Learning from single changes in a nanobody against a class II aldolase/adducin family protein

The target is a class II aldolase/adducin family protein from a Hydrogenedentes bacterium, and the binder is a nanobody.

Target sequence: MSELLQQLVDMSRYLGDPSKGYAMLGEGNTSARIDADSFYVKASGTTLATIGPDGFVRLSISKILSIIDDDSAGDDDVTRIFEEAKLDPGDTRRPSVEAMLHAILLGVPEYNFIGHTHPVYTNSILCSKHAETAAQGRIFPDHVVSMKHKSVFVPYVDPGLVLAREVKMRFEEFVEDEGVLPSAIMMQNHGLITMGATPKAVTSCTDMAEKASQIIVGAYAMGGPRWMSPEDVERIFTRPDEHYRLQSIADRTS
Starting nanobody sequence: QVQLVESGGGLVQPGGSLRLSCVDSRSFSKFADNNWYRQAPGKERELVAALYYGGDTEYADSVKGRFTISRDNAKNTVYLQMRDLKPEDTAVYYCNLEALWLSSKSPWGQGTQVTVSS

Backbone model:
């Protein structure tokens, strides 16, 4: 078993730990870049908590993305392209139905690992009337340190190809508007995607998203959160010591 | 859509130098491969230089040692420094970005004309 695949298994089991409340049953899916055009993604019918190396399907990124901009493509085309993208002959396993999201994000060279989870408190925010404000707000300095100054927010849209296109569009808008890559994507009425160069970057961002969401829920119980101002968020995000810390996390192997 | 604007071309004598600029209005260039192509009249567009994500560079054999690709992330600008220019370098020069995450094909801009003539 390769070191990469072991890292992915360990990250997946961390995110699937029942005590964390991030994913249960067959929820959640994870992926890792193998090289410029290939990746591992969780197979359907597996559980993050107990997943092993045989729980991942090896796919071509470019093959999966070939239909993303095809206006005539539908969900049948997604099913077909997932089969055509398999890189191991005779592999009968079905990739996660959300594999398109992973291919989009792993198309970004800086991202090597992706985690998609449904953390209880994060989803409490995302299923509330406060979803957009709470997903984008920052409430304490370590929130900024671990998740950067802002996260991508995606309004609810139907699952499948429609969701993949919405995520892609919102991701591109974020990069244009902010000039940096996000660490997290918050999907209304759905869940959380976290992205990073290492498994630790992904798990740390997921842990912080959930901690911050729990605190935000508590703050609403106390009359509502007092968000950090944009100026204070920017100051924390651009401090030389925090910039160095973010680079150190990205450079580490976990 | 990626929007790229090339500039810095002009008329120059053989042996001269020019620096081309490619400005990316959408701030995508630091998260992608950055390429310079050129197209002479009646010829196909050819890759001249690439700056890969991660810092590695590649050059066409005809320009090695004379051209240098670089980028300034703060200005969202990729440069092609051209030295010891020759008449065969005469072409319209285009930049583009390449990464799997970018939507649609990167559109070609109008380019910038480089003419090397005595």

Both the structures and the verdicts on binding here are computed, drawn from modelled complexes and the scores of their interfaces, and nothing has been measured. Residues are numbered sequentially along each chain, not by an antibody scheme.

The first mutant carries a change from S to E at position 27, in the nanobody's CDR1. In the starting design, S27 is a small polar residue that only grazes V175, E176 and G179 of the target. The mutant is predicted to weaken binding, so the starting design remains the incumbent. In the model, E27 rests against target G179 and makes no polar contact. A likely reason is charge: the new acid sits close to the target's own acidic stretch, E176 to E178, and like charges repel.

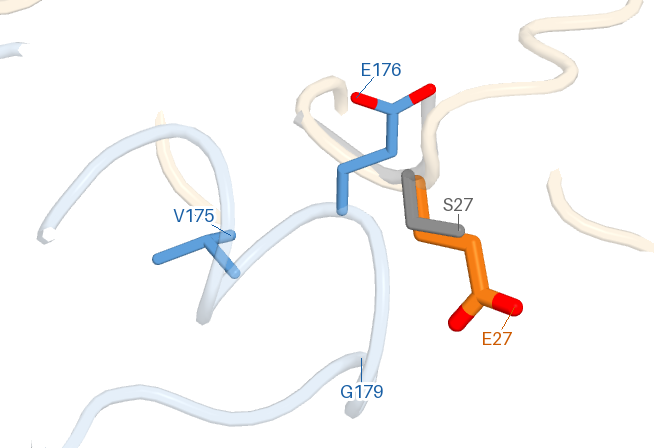
S to E at position 27, with the old side chain in gray, the new one in orange and target residues V175, E176 and G179 in blue. Here and below, any dashes link polar atoms that lie close in one sampled model; a bond that most other predictions lack is treated as absent in the text.

The next mutant changes F to W at position 31, also in CDR1. F31 of the incumbent lies against V175, G179, V180 and L181 of the target, a largely greasy patch. The mutant is superior by the score and becomes the incumbent. W31 keeps all four of those contacts, and it also reaches target E110, which it both packs against and hydrogen-bonds. Elsewhere, the nanobody's S103 gains a hydrogen bond to target D69. The gain probably comes from tryptophan being larger than phenylalanine while also carrying an N–H group that can pair with an acid.

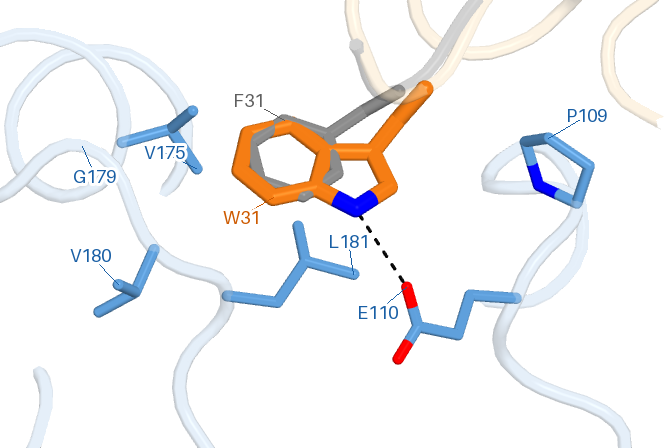
F to W at position 31, shown with target residues P109, E110, V175, G179, V180 and L181.

Attention moves to CDR3, where a mutant changes L to K at position 100. L100 nestles against I61, S62 and G107 of the target. By the score this mutant is far inferior, and the incumbent stays. The model finds no reliable placement for K100, so its contacts can't be read. Putting a charged side chain where a greasy one packed against I61 is the likely problem.

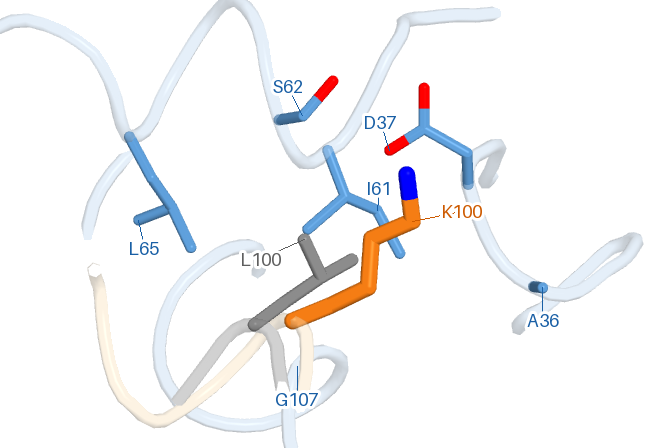
L to K at position 100, laid onto the earlier design's pose, with target residues A36, D37, I61, S62, L65 and G107.

In CDR2, a mutant changes Y to M at position 53. The aromatic ring of Y53 lies against target P109 and E110. The change is predicted to weaken binding greatly, and the incumbent is kept. No trustworthy position emerges for M53. Methionine is greasy and fairly long, but it lacks a flat ring to lay against the proline, which may be what is missed.

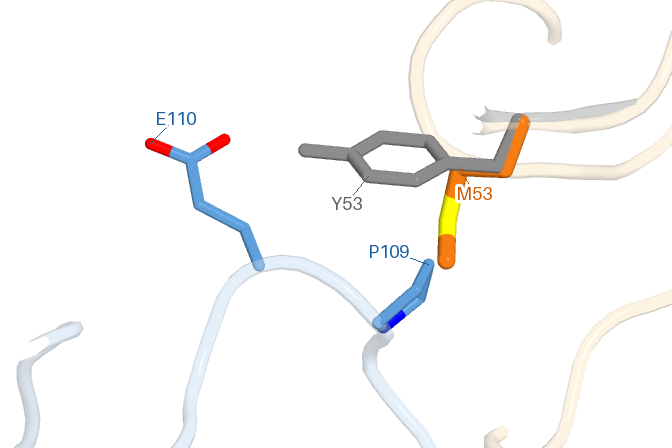
Y to M at position 53, laid onto the earlier design's pose, with target residues P109 and E110.

The same position is tried with a smaller residue, Y to V at position 53. The contacts at stake are again those with target P109 and E110. This mutant too is far inferior by the score, leaving the incumbent in place. V53 can't be placed with confidence either. Valine is shorter than tyrosine and has no ring, so it probably covers less of the target here.

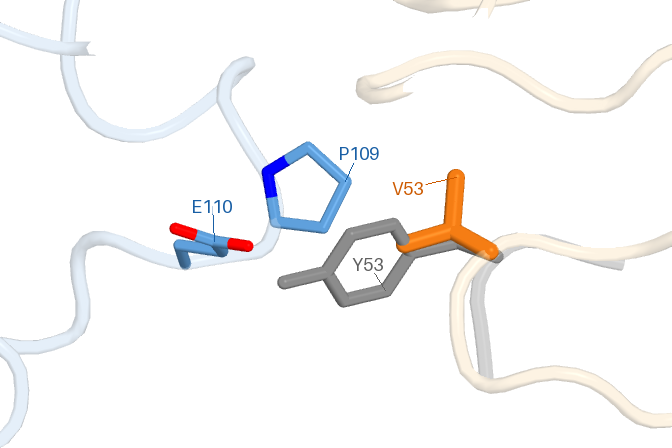
Y to V at position 53, shown with target residues P109 and E110.

Another CDR3 mutant changes A to T at position 99. A99 is a small residue that does little more than brush target G107. Binding is predicted to weaken greatly, and the incumbent holds. The modelled interface is too uncertain to show what T99 touches. Since A99 makes so little contact itself, the contacts don't explain the size of the loss; the added bulk may disturb its neighbors, L100 and W101.

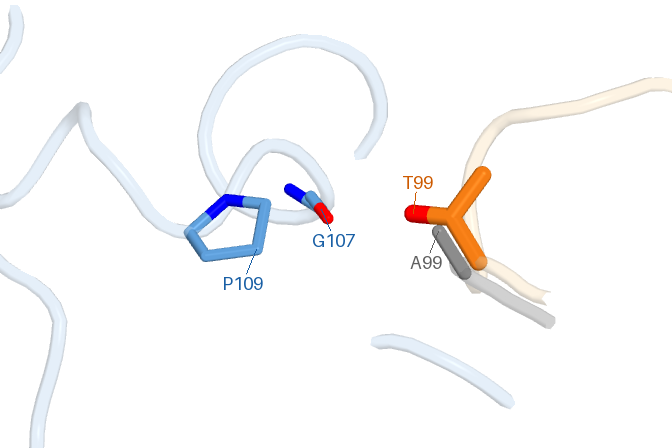
A to T at position 99, shown with target residues G107 and P109.

Position 103, also in CDR3, changes from S to H in the next mutant. In the incumbent, S103 hydrogen-bonds to target D69. The mutant turns out far inferior by the score, so S103 is retained. H103 is actually placed with confidence: its side chain hydrogen-bonds to the backbone of target L65, and it packs against L65, I68 and D69. The hydrogen bond to D69 is gone, which may contribute, but the contacts alone don't account for so large a drop.

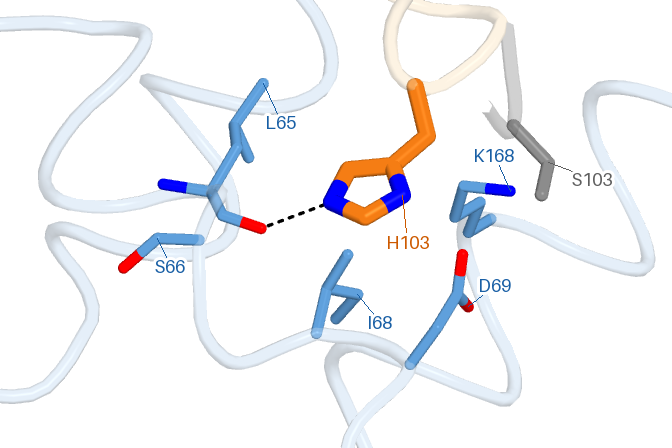
S to H at position 103, shown with target residues L65, S66, I68, D69 and K168.

Back in CDR1, a mutant changes F to Y at position 28, which amounts to adding one hydroxyl group to the ring. F28 packs on E172, V175 and E176 of the target. Even so small a change is predicted to weaken binding greatly, and the incumbent is unchanged. Y28 has no dependable pose. The extra hydroxyl may be poorly accommodated where a plain ring packs closely, though the model shows no contacts to confirm it.

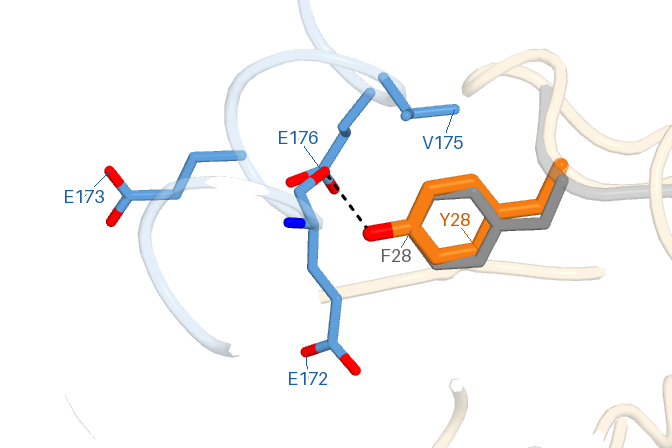
F to Y at position 28, shown with target residues E172, E173, V175 and E176.

W101 of CDR3 is the next site, with a change from W to Y. W101 packs on G107, V108, F171 and E172 of the target, and its backbone hydrogen-bonds to the backbone of G107. The Y101 mutant is inferior by the score, and by a wide margin, so W101 stays. Its interface is not modelled confidently enough to list contacts. Tyrosine is aromatic too, but its ring system is smaller, so it may fill the space beside F171 less fully.

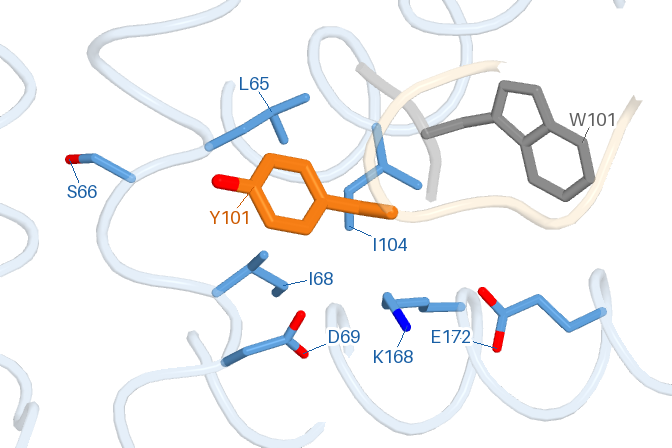
W to Y at position 101, shown with target residues L65, S66, I68, D69, I104, K168 and E172.

A further mutant returns to position 31, now changing W to I. W31 hydrogen-bonds to target E110 and packs on E110, V175, G179, V180 and L181. Replacing it is predicted to weaken binding greatly, and the incumbent keeps its tryptophan. The model does not settle on a position for I31. Isoleucine is greasy enough for the valines and leucine, but it is smaller than tryptophan and has nothing to offer E110 as a hydrogen-bond partner.

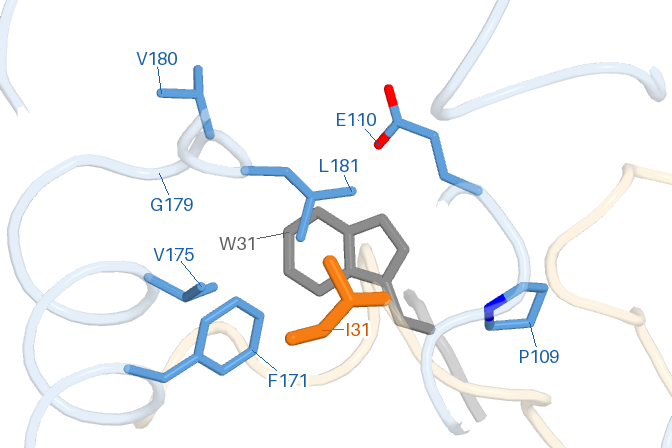
W to I at position 31, shown with target residues P109, E110, F171, V175, G179, V180 and L181.

Position 101 is tested again with a change from W to T. The contacts at risk are the packing on target G107, V108, F171 and E172, along with the backbone pairing to G107. This mutant is far inferior by the score, and the incumbent survives. T101 has no clear modelled placement. Threonine is small and partly polar, so it likely leaves much of the tryptophan's greasy contact unfilled.

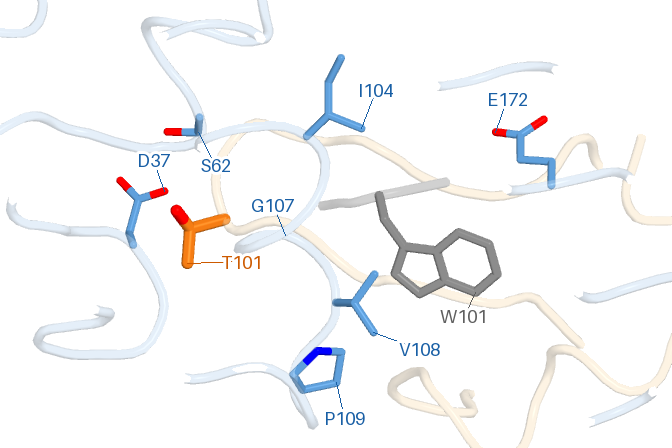
W to T at position 101, laid onto the earlier design's pose, with target residues D37, S62, I104, G107, V108, P109 and E172.

Next at position 101 comes W to L, which removes the aromatic rings but keeps a greasy side chain. The same contacts with target G107, V108, F171 and E172 are in play. The predicted weakening is again large, and W101 remains. L101 is left without a confident pose. Greasy character alone seems not to be enough, probably because leucine is much smaller than tryptophan.

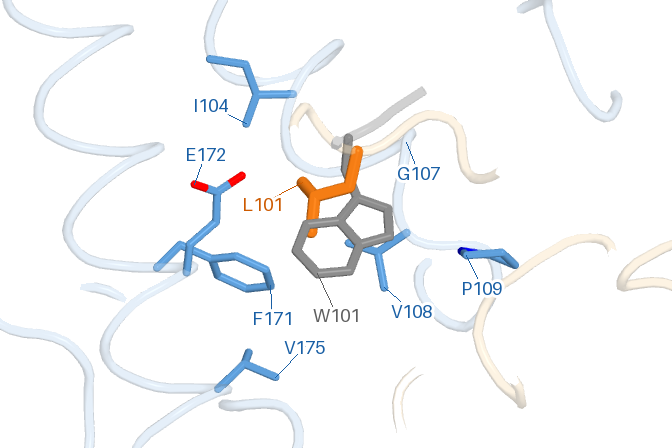
W to L at position 101, shown with target residues I104, G107, V108, P109, F171, E172 and V175.

One position earlier, a mutant changes L to N at position 100. L100 still packs on I61, S62 and G107 of the target. The mutant is far inferior by the score, and the incumbent stands. No contacts can be assigned to N100 with any certainty. Asparagine is uncharged, unlike lysine, but it is polar too, and a polar group is likely a poor partner for target I61.

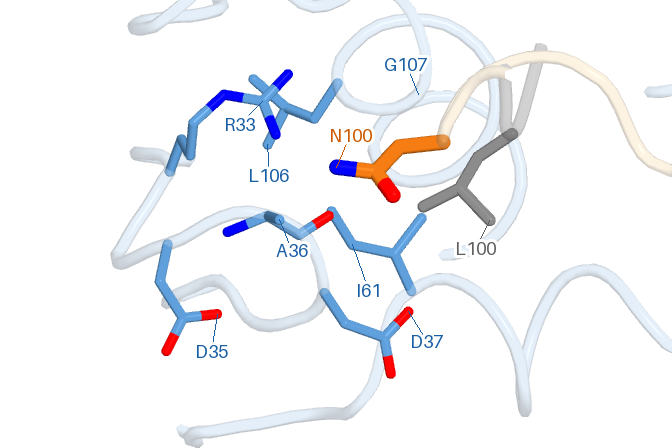
L to N at position 100, laid onto the earlier design's pose, with target residues R33, D35, A36, D37, I61, L106 and G107.

Position 27 comes up again, this time changing from S to R. In the incumbent, S27 makes only marginal contact with target V175 and G179. The mutant is predicted to strengthen binding and becomes the new incumbent. The side chain of R27 hydrogen-bonds to the backbone of target E176 and D177 and packs against G179. Arginine is long enough to reach where serine can't, and its positive charge plausibly suits the acidic surroundings.

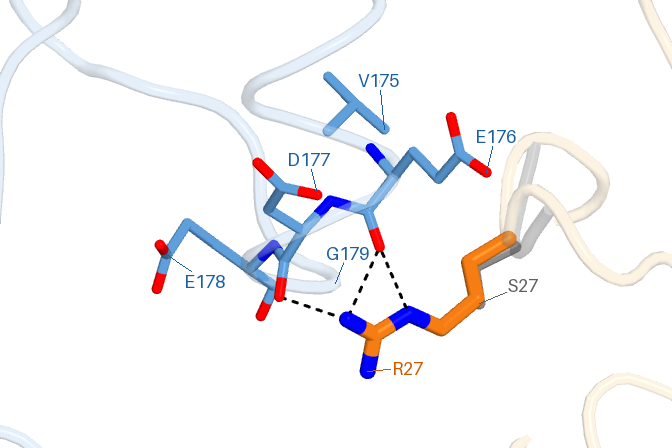
S to R at position 27, shown with target residues V175, E176, D177, E178 and G179.

At position 28, the neighbor of the new arginine, a mutant changes F to D. F28 packs on target E172, V175 and E176. Binding is predicted to weaken greatly, so F28 is kept. The model offers no firm pose for D28. Aspartate gives up the greasy ring and places a negative charge near two target glutamates, which probably repel it.

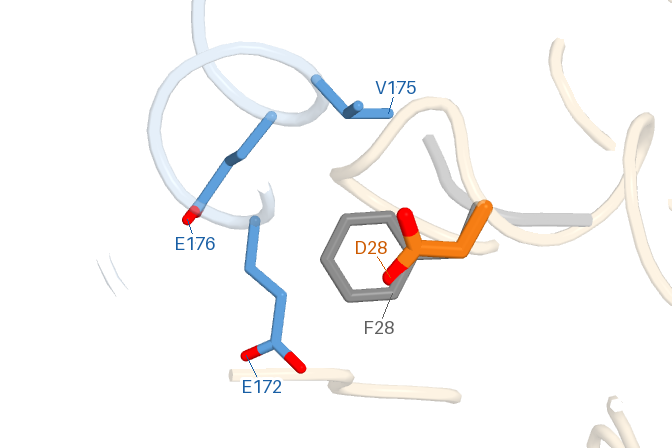
F to D at position 28, laid onto the earlier design's pose, with target residues E172, V175 and E176.

CDR2 is revisited with a change from Y to N at position 53. Y53 packs on target P109 and E110. The mutant is inferior by the score, plainly so, and the incumbent holds. N53 is placed confidently, but it touches only P109. Two interactions elsewhere also vanish: the hydrogen bond from W31 to target E110 and the backbone pairing of W101 with target G107. Asparagine is smaller than tyrosine and has no ring, so it likely supports this edge of the interface less well.

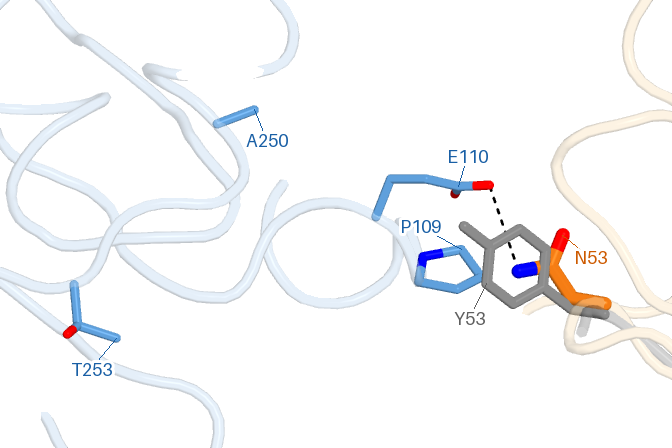
Y to N at position 53, shown with target residues P109, E110, A250 and T253.

W to L at position 101 is then tried once more, now in a nanobody that carries R27. W101 makes the same contacts as before, packing on target G107, V108, F171 and E172 and pairing with G107 through its backbone. The mutant is again far inferior by the score, and the incumbent is unchanged. L101 still lacks a confident placement. The added arginine evidently doesn't make up for the lost tryptophan in the prediction, which fits the idea that leucine is too small here.

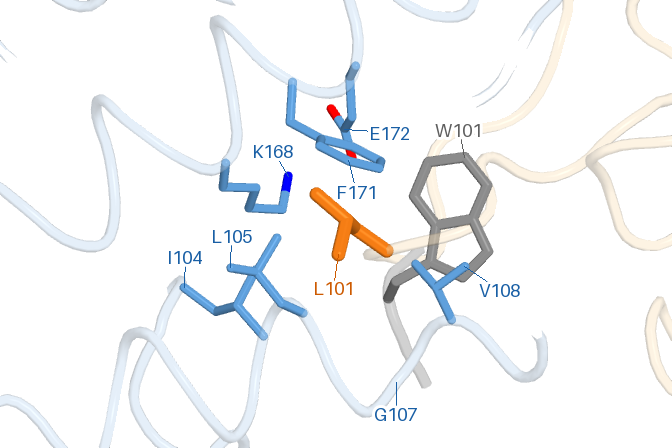
W to L at position 101, shown with target residues I104, L105, G107, V108, K168, F171 and E172.

The best design overall is the incumbent that carries both W31 and R27. It is far superior to the starting nanobody by the score, and its interface is modelled with confidence.

Final nanobody sequence: QVQLVESGGGLVQPGGSLRLSCVDSRRFSKWADNNWYRQAPGKERELVAALYYGGDTEYADSVKGRFTISRDNAKNTVYLQMRDLKPEDTAVYYCNLEALWLSSKSPWGQGTQVTVSS

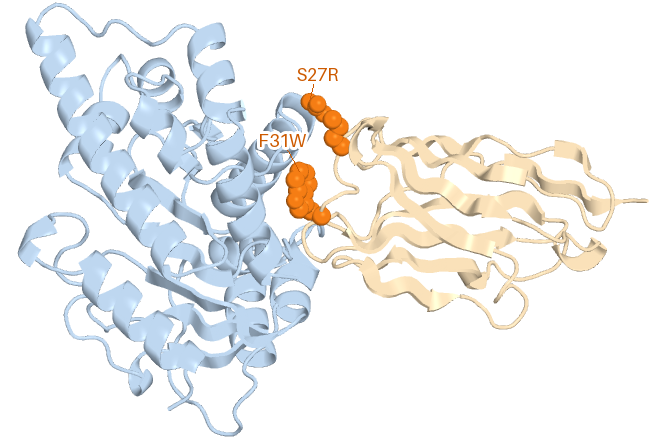
The whole final complex, with the target in pale blue, the nanobody in pale orange and the side chains that differ from the start as orange spheres.

What this target wants, as far as the predictions go, is a binder that combines greasy, mostly aromatic packing with well-placed polar contacts to its acidic surface. At position 31 they favor tryptophan, which covers target V175, V180 and L181 and also hydrogen-bonds to E110; phenylalanine scores lower and isoleucine far lower. At position 27 they favor a long, positively charged arginine that reaches the backbone of E176 and D177, and they disfavor glutamate.

Position 28 calls for a plain phenylalanine ring, since both a hydroxyl and a negative charge are predicted to be costly. Position 101 calls for tryptophan: tyrosine, leucine and threonine all fall far short. Position 100 favors leucine over the polar lysine and asparagine, though no other greasy residue was tried. Position 53 favors tyrosine over methionine, valine and asparagine, none of which has an aromatic ring.

Two lessons are less certain. Serine at 103 and alanine at 99 are each preferred to the single, bulkier alternative tested, but the contacts don't fully explain why. R26, which forms salt bridges with target E172 and E176 in the final model, was never varied, so its importance is only suggested. Overall, the predictions advise against adding negative charge beside the target's glutamates, putting polar groups where greasy side chains pack, and trimming the large aromatic residues.